Sequence variants of a nanobody designed against a Bacteroidota 4'-phosphopantetheinyl transferase domain-containing protein

The target is a 4'-phosphopantetheinyl transferase domain-containing protein from Bacteroidota.

Target sequence: MLIRKDYFDNGSLMGIWKMDESIDELLKLFPPSIRSEADNYINSIGSKRRVIEWLSTRIMLFELLGEIKIIQNHEDGKPYLADNSYHISISHTKDHAAILLNKVYPVGIDIEIKSDRVEKLAYKFISENEYIDPEKKILHQLLHWSAKECMFKLINAQGIDFKKHLFIHKFTPSQNGIITATEYRTKETRTYNLHYEIHPEYVLTWVVDTLKN

Starting nanobody, numbered sequentially along the chain: EVQLVESGGGLVQPGGSLRLSCAASGFTFDGDDIIGWVRRAPGKGEELVARILLRIDLTSYADSVKGRFTISADISKNTAYLQMNSLRVEDTAVYYCAKTDSSDFFYDDEFDYWGQGTLVTVSS

All structures and effects described here come from comparing computed predictions, and none is measured.

Variant 1. The binder receives two edits, R to L at position 55 in CDR2 and F to Y at position 106 in CDR3. R55 forms a salt bridge with target E149 and touches target F152, while F106 lies against target R117, V118, L121, F125 and W145. Engineered into the starting design, the pair is predicted to loosen binding greatly. No reliable bound arrangement emerges, so contacts cannot apportion the loss. The starting design remains the incumbent, the best design so far and the basis of the next variant.

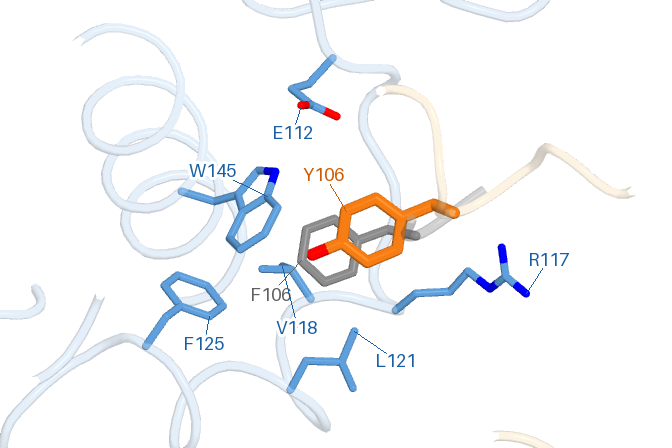
The F to Y edit at binder position 106, with the old side chain in gray, the new one in orange, and target E112, R117, V118, L121, F125 and W145 in blue. In every panel, a dashed line is a polar contact in that particular model; the text counts only contacts that most of the models share.

Variant 2. The edit is D to M at position 112 in CDR3, where the aspartate hydrogen-bonds to target S47 and pairs with target R50. This change hurts predicted binding and is not kept. Methionine finds no stable partner, although binder Y107 gains a hydrogen bond to target K94. The likely cost is the removal of a carboxylate suited to both a hydroxyl and a positive charge.

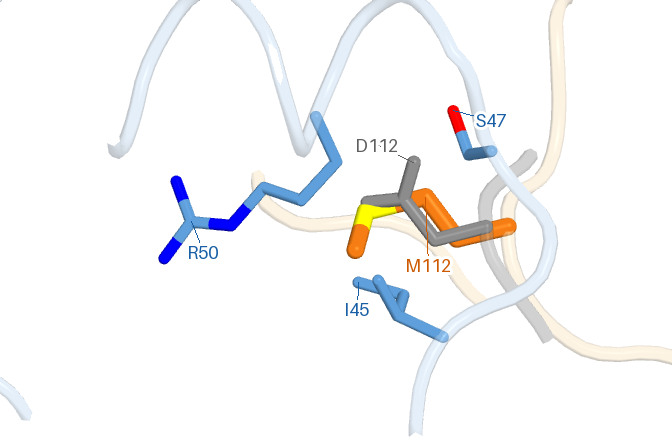
The D to M edit at binder position 112, with target I45, S47 and R50.

Variant 3. The same aspartate, partner of target S47 and R50, is edited from D to S at position 112. This variant is a weaker predicted binder than the incumbent, which stands. S112 makes no lasting contact and the binder shifts, its D101 reaching target S47 and R49 and its Y107 hydrogen-bonding to target K94. A small, neutral hydroxyl apparently cannot replace the charge.

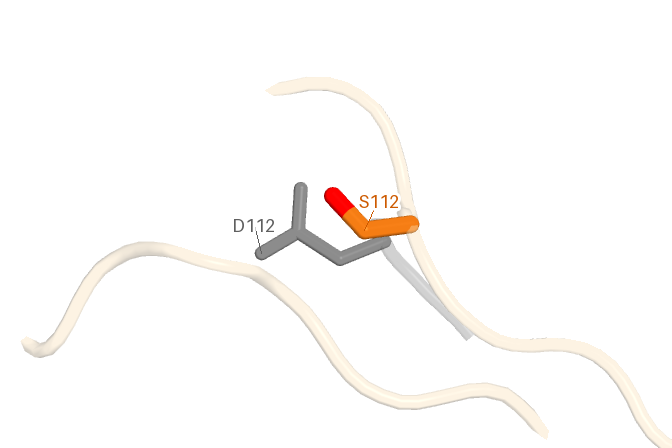
The D to S edit at binder position 112, with the earlier binder superimposed on the new pose.

Variant 4. The edit is L to Y at position 58 in CDR2, where leucine rests against target K124 and W145. The prediction amounts to a large gain for binding, and this variant becomes the incumbent. In a shifted pose, Y58 lies along target K120, L121, Y123 and K124. Binder R55 gains target F162 and binder I56 gains target L121 and K124, while binder L53 leaves target W145 and binder T59 loses its hydrogen bonding to target K124. The broad ring probably covers this helical surface better than leucine, though the repositioning may also contribute.

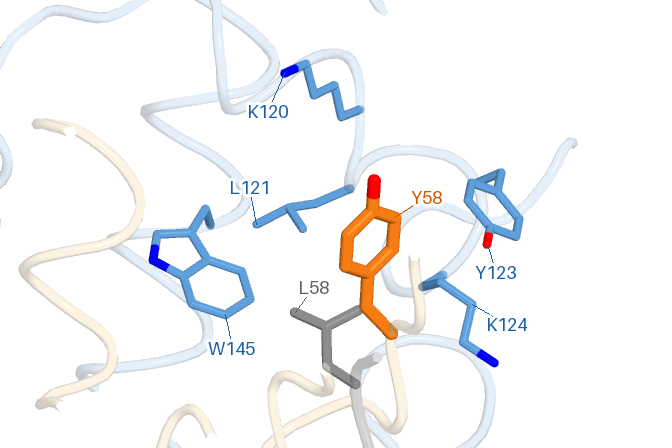
The L to Y edit at binder position 58, with target K120, L121, Y123, K124 and W145.

Variant 5. The edit is I to Y at position 56 in CDR2, where isoleucine nestles among target L121, K124, F125, W145 and F162. Introduced into the binder, it severely compromises the computed affinity and is discarded. Y56 retains only W145 and F162, and the binder moves. Its D57 loses a backbone hydrogen bond to target K124, and its Y58 leaves target K120 and Y123. The ring seems too bulky for this site, displacing the neighboring residues.

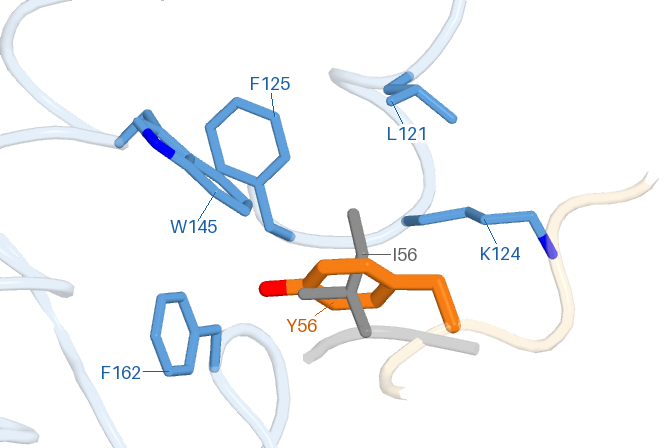
The I to Y edit at binder position 56, with target L121, K124, F125, W145 and F162.

Variant 6. This variant combines T to L at position 59 in CDR2 with D to Q at position 112. T59 now has no consistent partner, whereas D112 still engages target S47 and R50. Built into the incumbent, the edits loosen modelled binding, and neither is retained. L59 also lacks a partner. Q112 touches R50 without the salt bridge or the bond to S47, and binder D104 and D108 lose their hold on target R49. The missing charge is a plausible cause, although an effect of position 59 is not excluded.

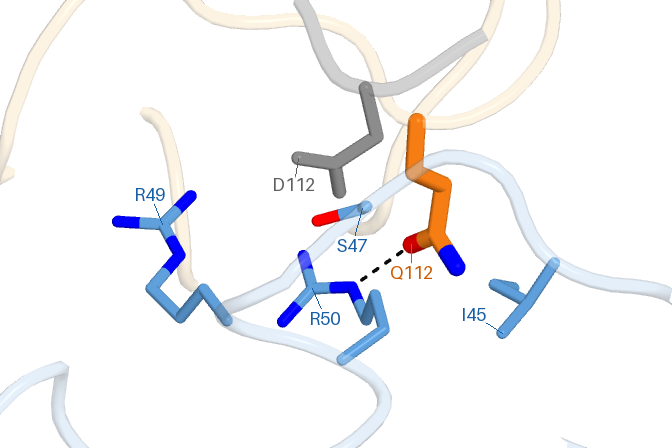
The D to Q edit at binder position 112, with target I45, S47, R49 and R50.

Variant 7. The edits are R to I at position 55 and Y to S at position 107 in CDR3. R55 pairs with target E149 and leans on target F152 and F162. Y107 touches target T93, K94 and I113 and hydrogen-bonds to the K94 backbone. Together the changes hurt predicted binding, leaving the incumbent in place. I55 contacts target W145, F152 and F162, and S107 keeps only K94. The lost salt bridge may matter, despite a new hydrogen bond from binder S102 to target E149, but the edits are not separated.

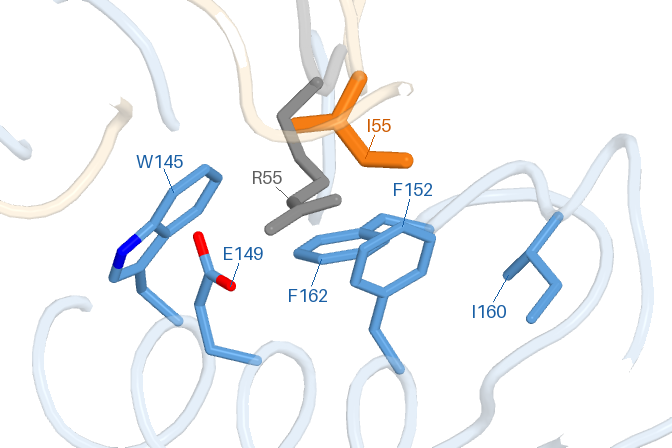
The R to I edit at binder position 55, with target W145, E149, F152, I160 and F162.

Variant 8. Here I to V at position 56 accompanies Y to S at position 107. I56 contacts target L121, K124, F125, W145 and F162, and Y107 contacts target T93, K94 and I113. The variant is a stronger predicted binder and becomes the incumbent, carrying both edits forward. V56 retains K124, W145 and F162, while S107 retains K94. These reduced contacts do not explain the gain. Smaller side chains may ease crowding, but neither edit can be credited alone.

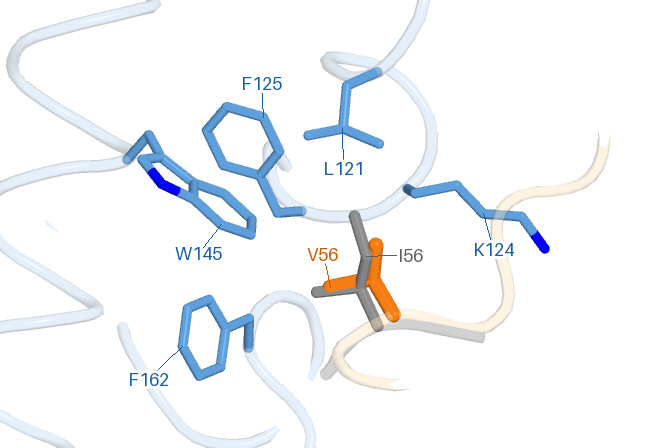
The I to V edit at binder position 56, with target L121, K124, F125, W145 and F162.

Variant 9. The edit is D to W at position 112, replacing the aspartate that bonds to target S47 and R50. The computed result is a large loss for binding, and the incumbent stands. Tryptophan touches both residues but forms neither the hydrogen bond nor the salt bridge. Binder T100 and D104 also lose their polar links to target R50, suggesting that the bulky, neutral ring disturbs the wider network around this arginine.

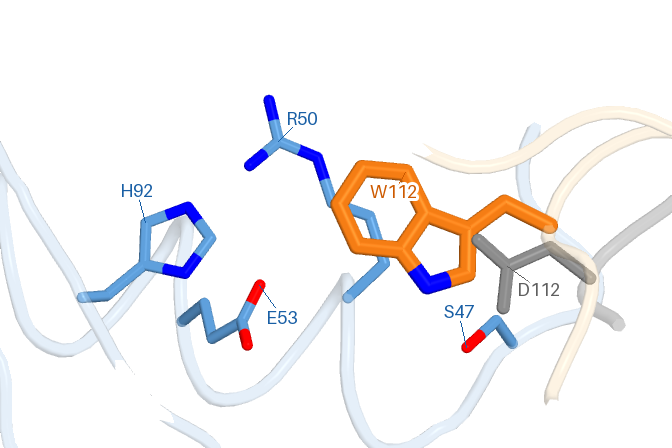
The D to W edit at binder position 112, with target S47, R50, E53 and H92.

Variant 10. The edits are R to I at position 55 and T to S at position 100 in CDR3. R55 lies across target W145, F152 and F162 and pairs with target E149, while T100 hydrogen-bonds to target R50. With both introduced, the expected affinity falls sharply, and neither is kept. I55 preserves the aromatic contacts without the salt bridge, and S100 only grazes target R49. Binder D101 now pairs with target R50, and binder D32 sits near the like-charged target E149. Either lost polar interaction could underlie the decline.

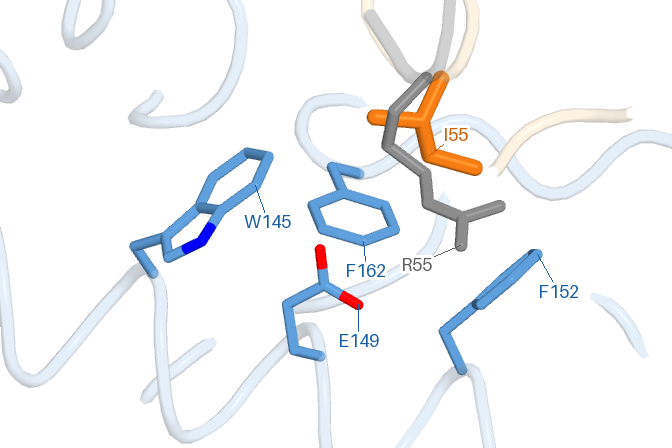
The R to I edit at binder position 55, with target W145, E149, F152 and F162.

Variant 11. This variant joins R to I at position 55 with S to F at position 107. R55 engages target E149 and the nearby aromatic residues, and S107 touches target K94. Engineered into the incumbent, the pair greatly loosens predicted binding and is set aside. In a shifted pose, I55 touches target F152 and F162, while F107 has no settled contact. Binder T28 gains a backbone hydrogen bond with target E75, but binder L53 and Y58 lose target L121 and Y123, respectively. Lost charge and added bulk may both contribute.

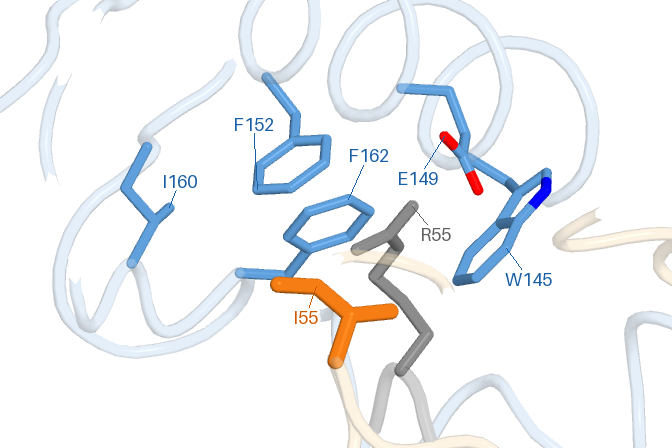
The R to I edit at binder position 55, with target W145, E149, F152, I160 and F162.

Variant 12. The sole edit is F to Y at position 106. The phenylalanine is surrounded by target E112, S115, R117, V118, L121, L142 and W145, with a backbone hydrogen bond to S115. The change badly hurts modelled binding and is not adopted. Y106 reaches only S115 and R117, its backbone bond moving to R117, and binder D108 loses its links to target R49 and R117. The largely hydrophobic pocket probably cannot accommodate the added hydroxyl.

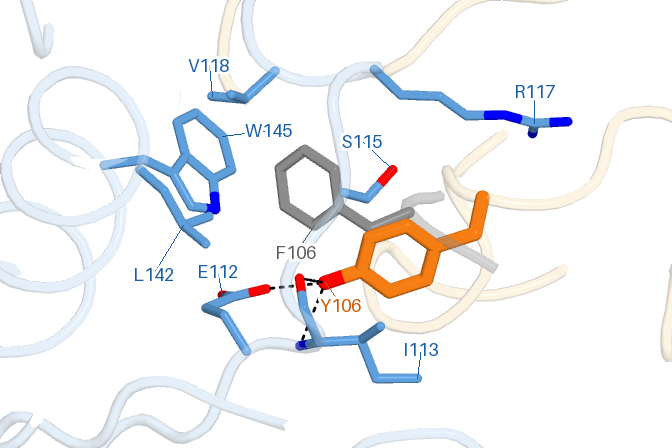
The F to Y edit at binder position 106, with target E112, I113, S115, R117, V118, L142 and W145.

Variant 13. The edit is S to W at position 107, where serine touches only target K94. This variant is expected to be a weaker binder than the incumbent, which is retained. Tryptophan reaches target R49, K94 and I113, so its own contacts do not account for the loss. Crowding is one possible reason, and the approach of binder D32 to the similarly acidic target E149 is another.

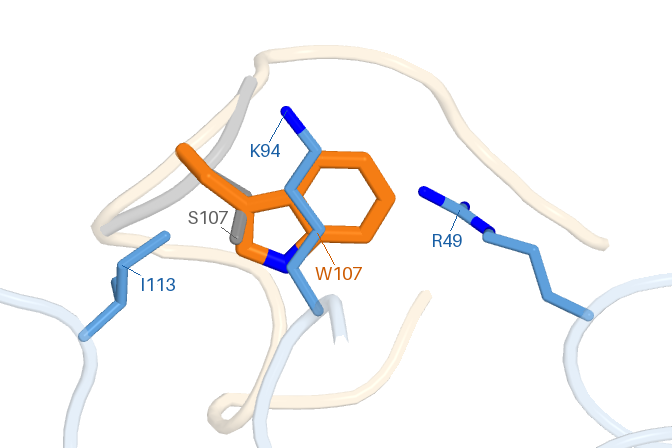
The S to W edit at binder position 107, with target R49, K94 and I113.

Variant 14. CDR2 receives L to R at position 53 and R to L at position 55. L53 rests on target L121, and R55 engages target W145, E149, F152 and F162. The exchange represents a large predicted loss for binding and is discarded. The binder cannot be placed with confidence, so its new contacts are unknown. Conceivably, the relocated charge suits the leucine surface poorly while leaving target E149 unpaired.

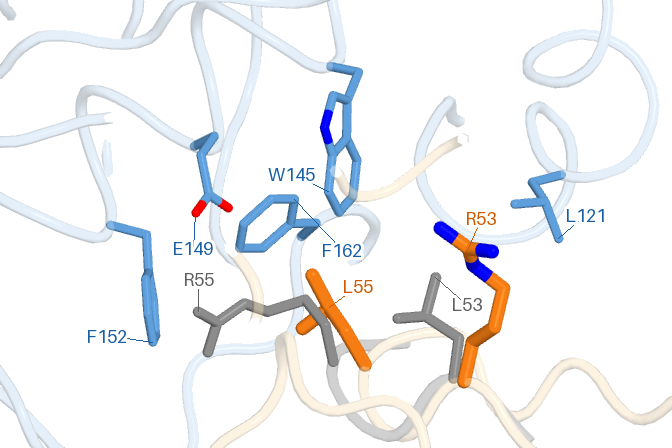
The L to R and R to L edits at binder positions 53 and 55, with target L121, W145, E149, F152 and F162.

Variant 15. The edit is L to Q at position 53, replacing the leucine that touches target L121. Introduced into the binder, it gives a much lower computed affinity and is not kept. Glutamine merely brushes target W145. Binder V56 and Y58 lose target F162 and K124, respectively, and binder D108 loses its backbone bond to target R117. A nonpolar residue here probably helps to seat CDR2.

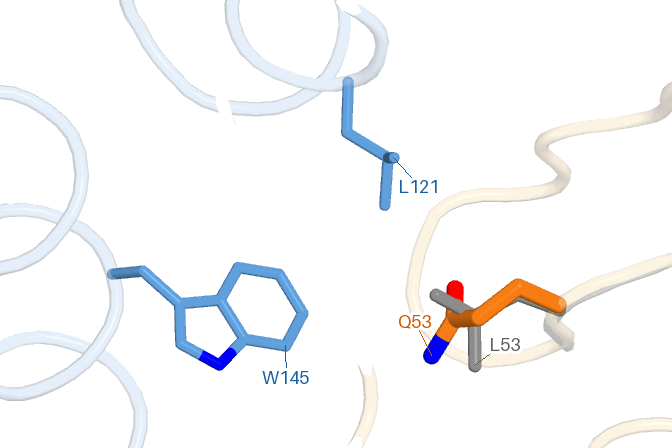
The L to Q edit at binder position 53, with target L121 and W145.

Variant 16. The edits are V to G at position 56 and D to M at position 108 in CDR3. V56 touches target K124, W145 and F162, while D108 pairs with target R49 and makes a backbone hydrogen bond to target R117. Built into the incumbent, they are predicted to loosen binding greatly and are dropped. No dependable complex is obtained. Lost hydrophobic contact, a more flexible loop or the missing charge could each be responsible.

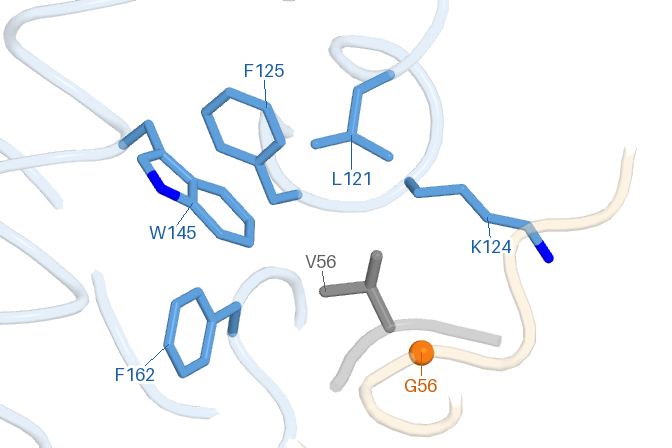
The V to G edit at binder position 56, superimposed on the earlier design's pose, with target L121, K124, F125, W145 and F162.

The best design overall is variant 8, which carries I to V at position 56, L to Y at position 58 and Y to S at position 107. It is predicted to bind far better than the starting design, with a confidently modelled interface.

Final sequence: EVQLVESGGGLVQPGGSLRLSCAASGFTFDGDDIIGWVRRAPGKGEELVARILLRVDYTSYADSVKGRFTISADISKNTAYLQMNSLRVEDTAVYYCAKTDSSDFFSDDEFDYWGQGTLVTVSS

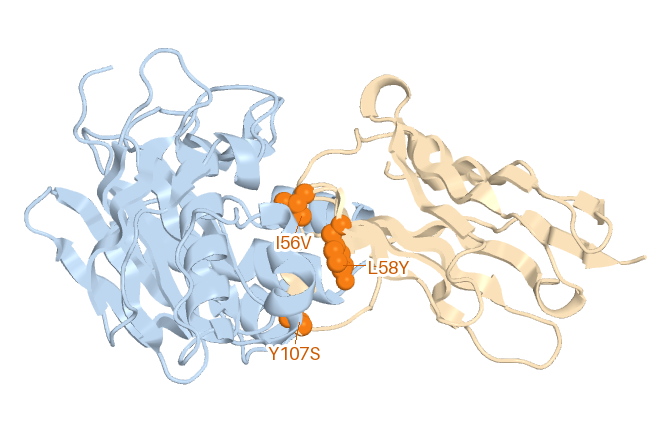
The whole final complex, with the target in pale blue, the binder in pale orange and the side chains that differ from the start as orange spheres.

The predictions favor a binder that fits the target's hydrophobic helical surface closely and complements the surrounding charges. In CDR2, they favor tyrosine at position 58, the only edit to give a gain by itself, lying along the target helix from K120 to K124. Position 53 does better with leucine than with a polar residue, and position 56 suits a compact, branched side chain such as valine rather than a large ring. Arginine appears preferable at position 55, where it spans the target's aromatic residues and pairs with target E149, although it is never edited alone.

In CDR3, the predictions favor phenylalanine at position 106, where even an added hydroxyl is costly, and aspartate at position 112, facing target S47 and R50, where every neutral replacement tried fares worse. Binder T100, D104, D108 and D109 supply further polar partners for target R49, R50 and R117, though their individual contributions are untested. Serine suffices at position 107, where tryptophan is best avoided despite its wider reach.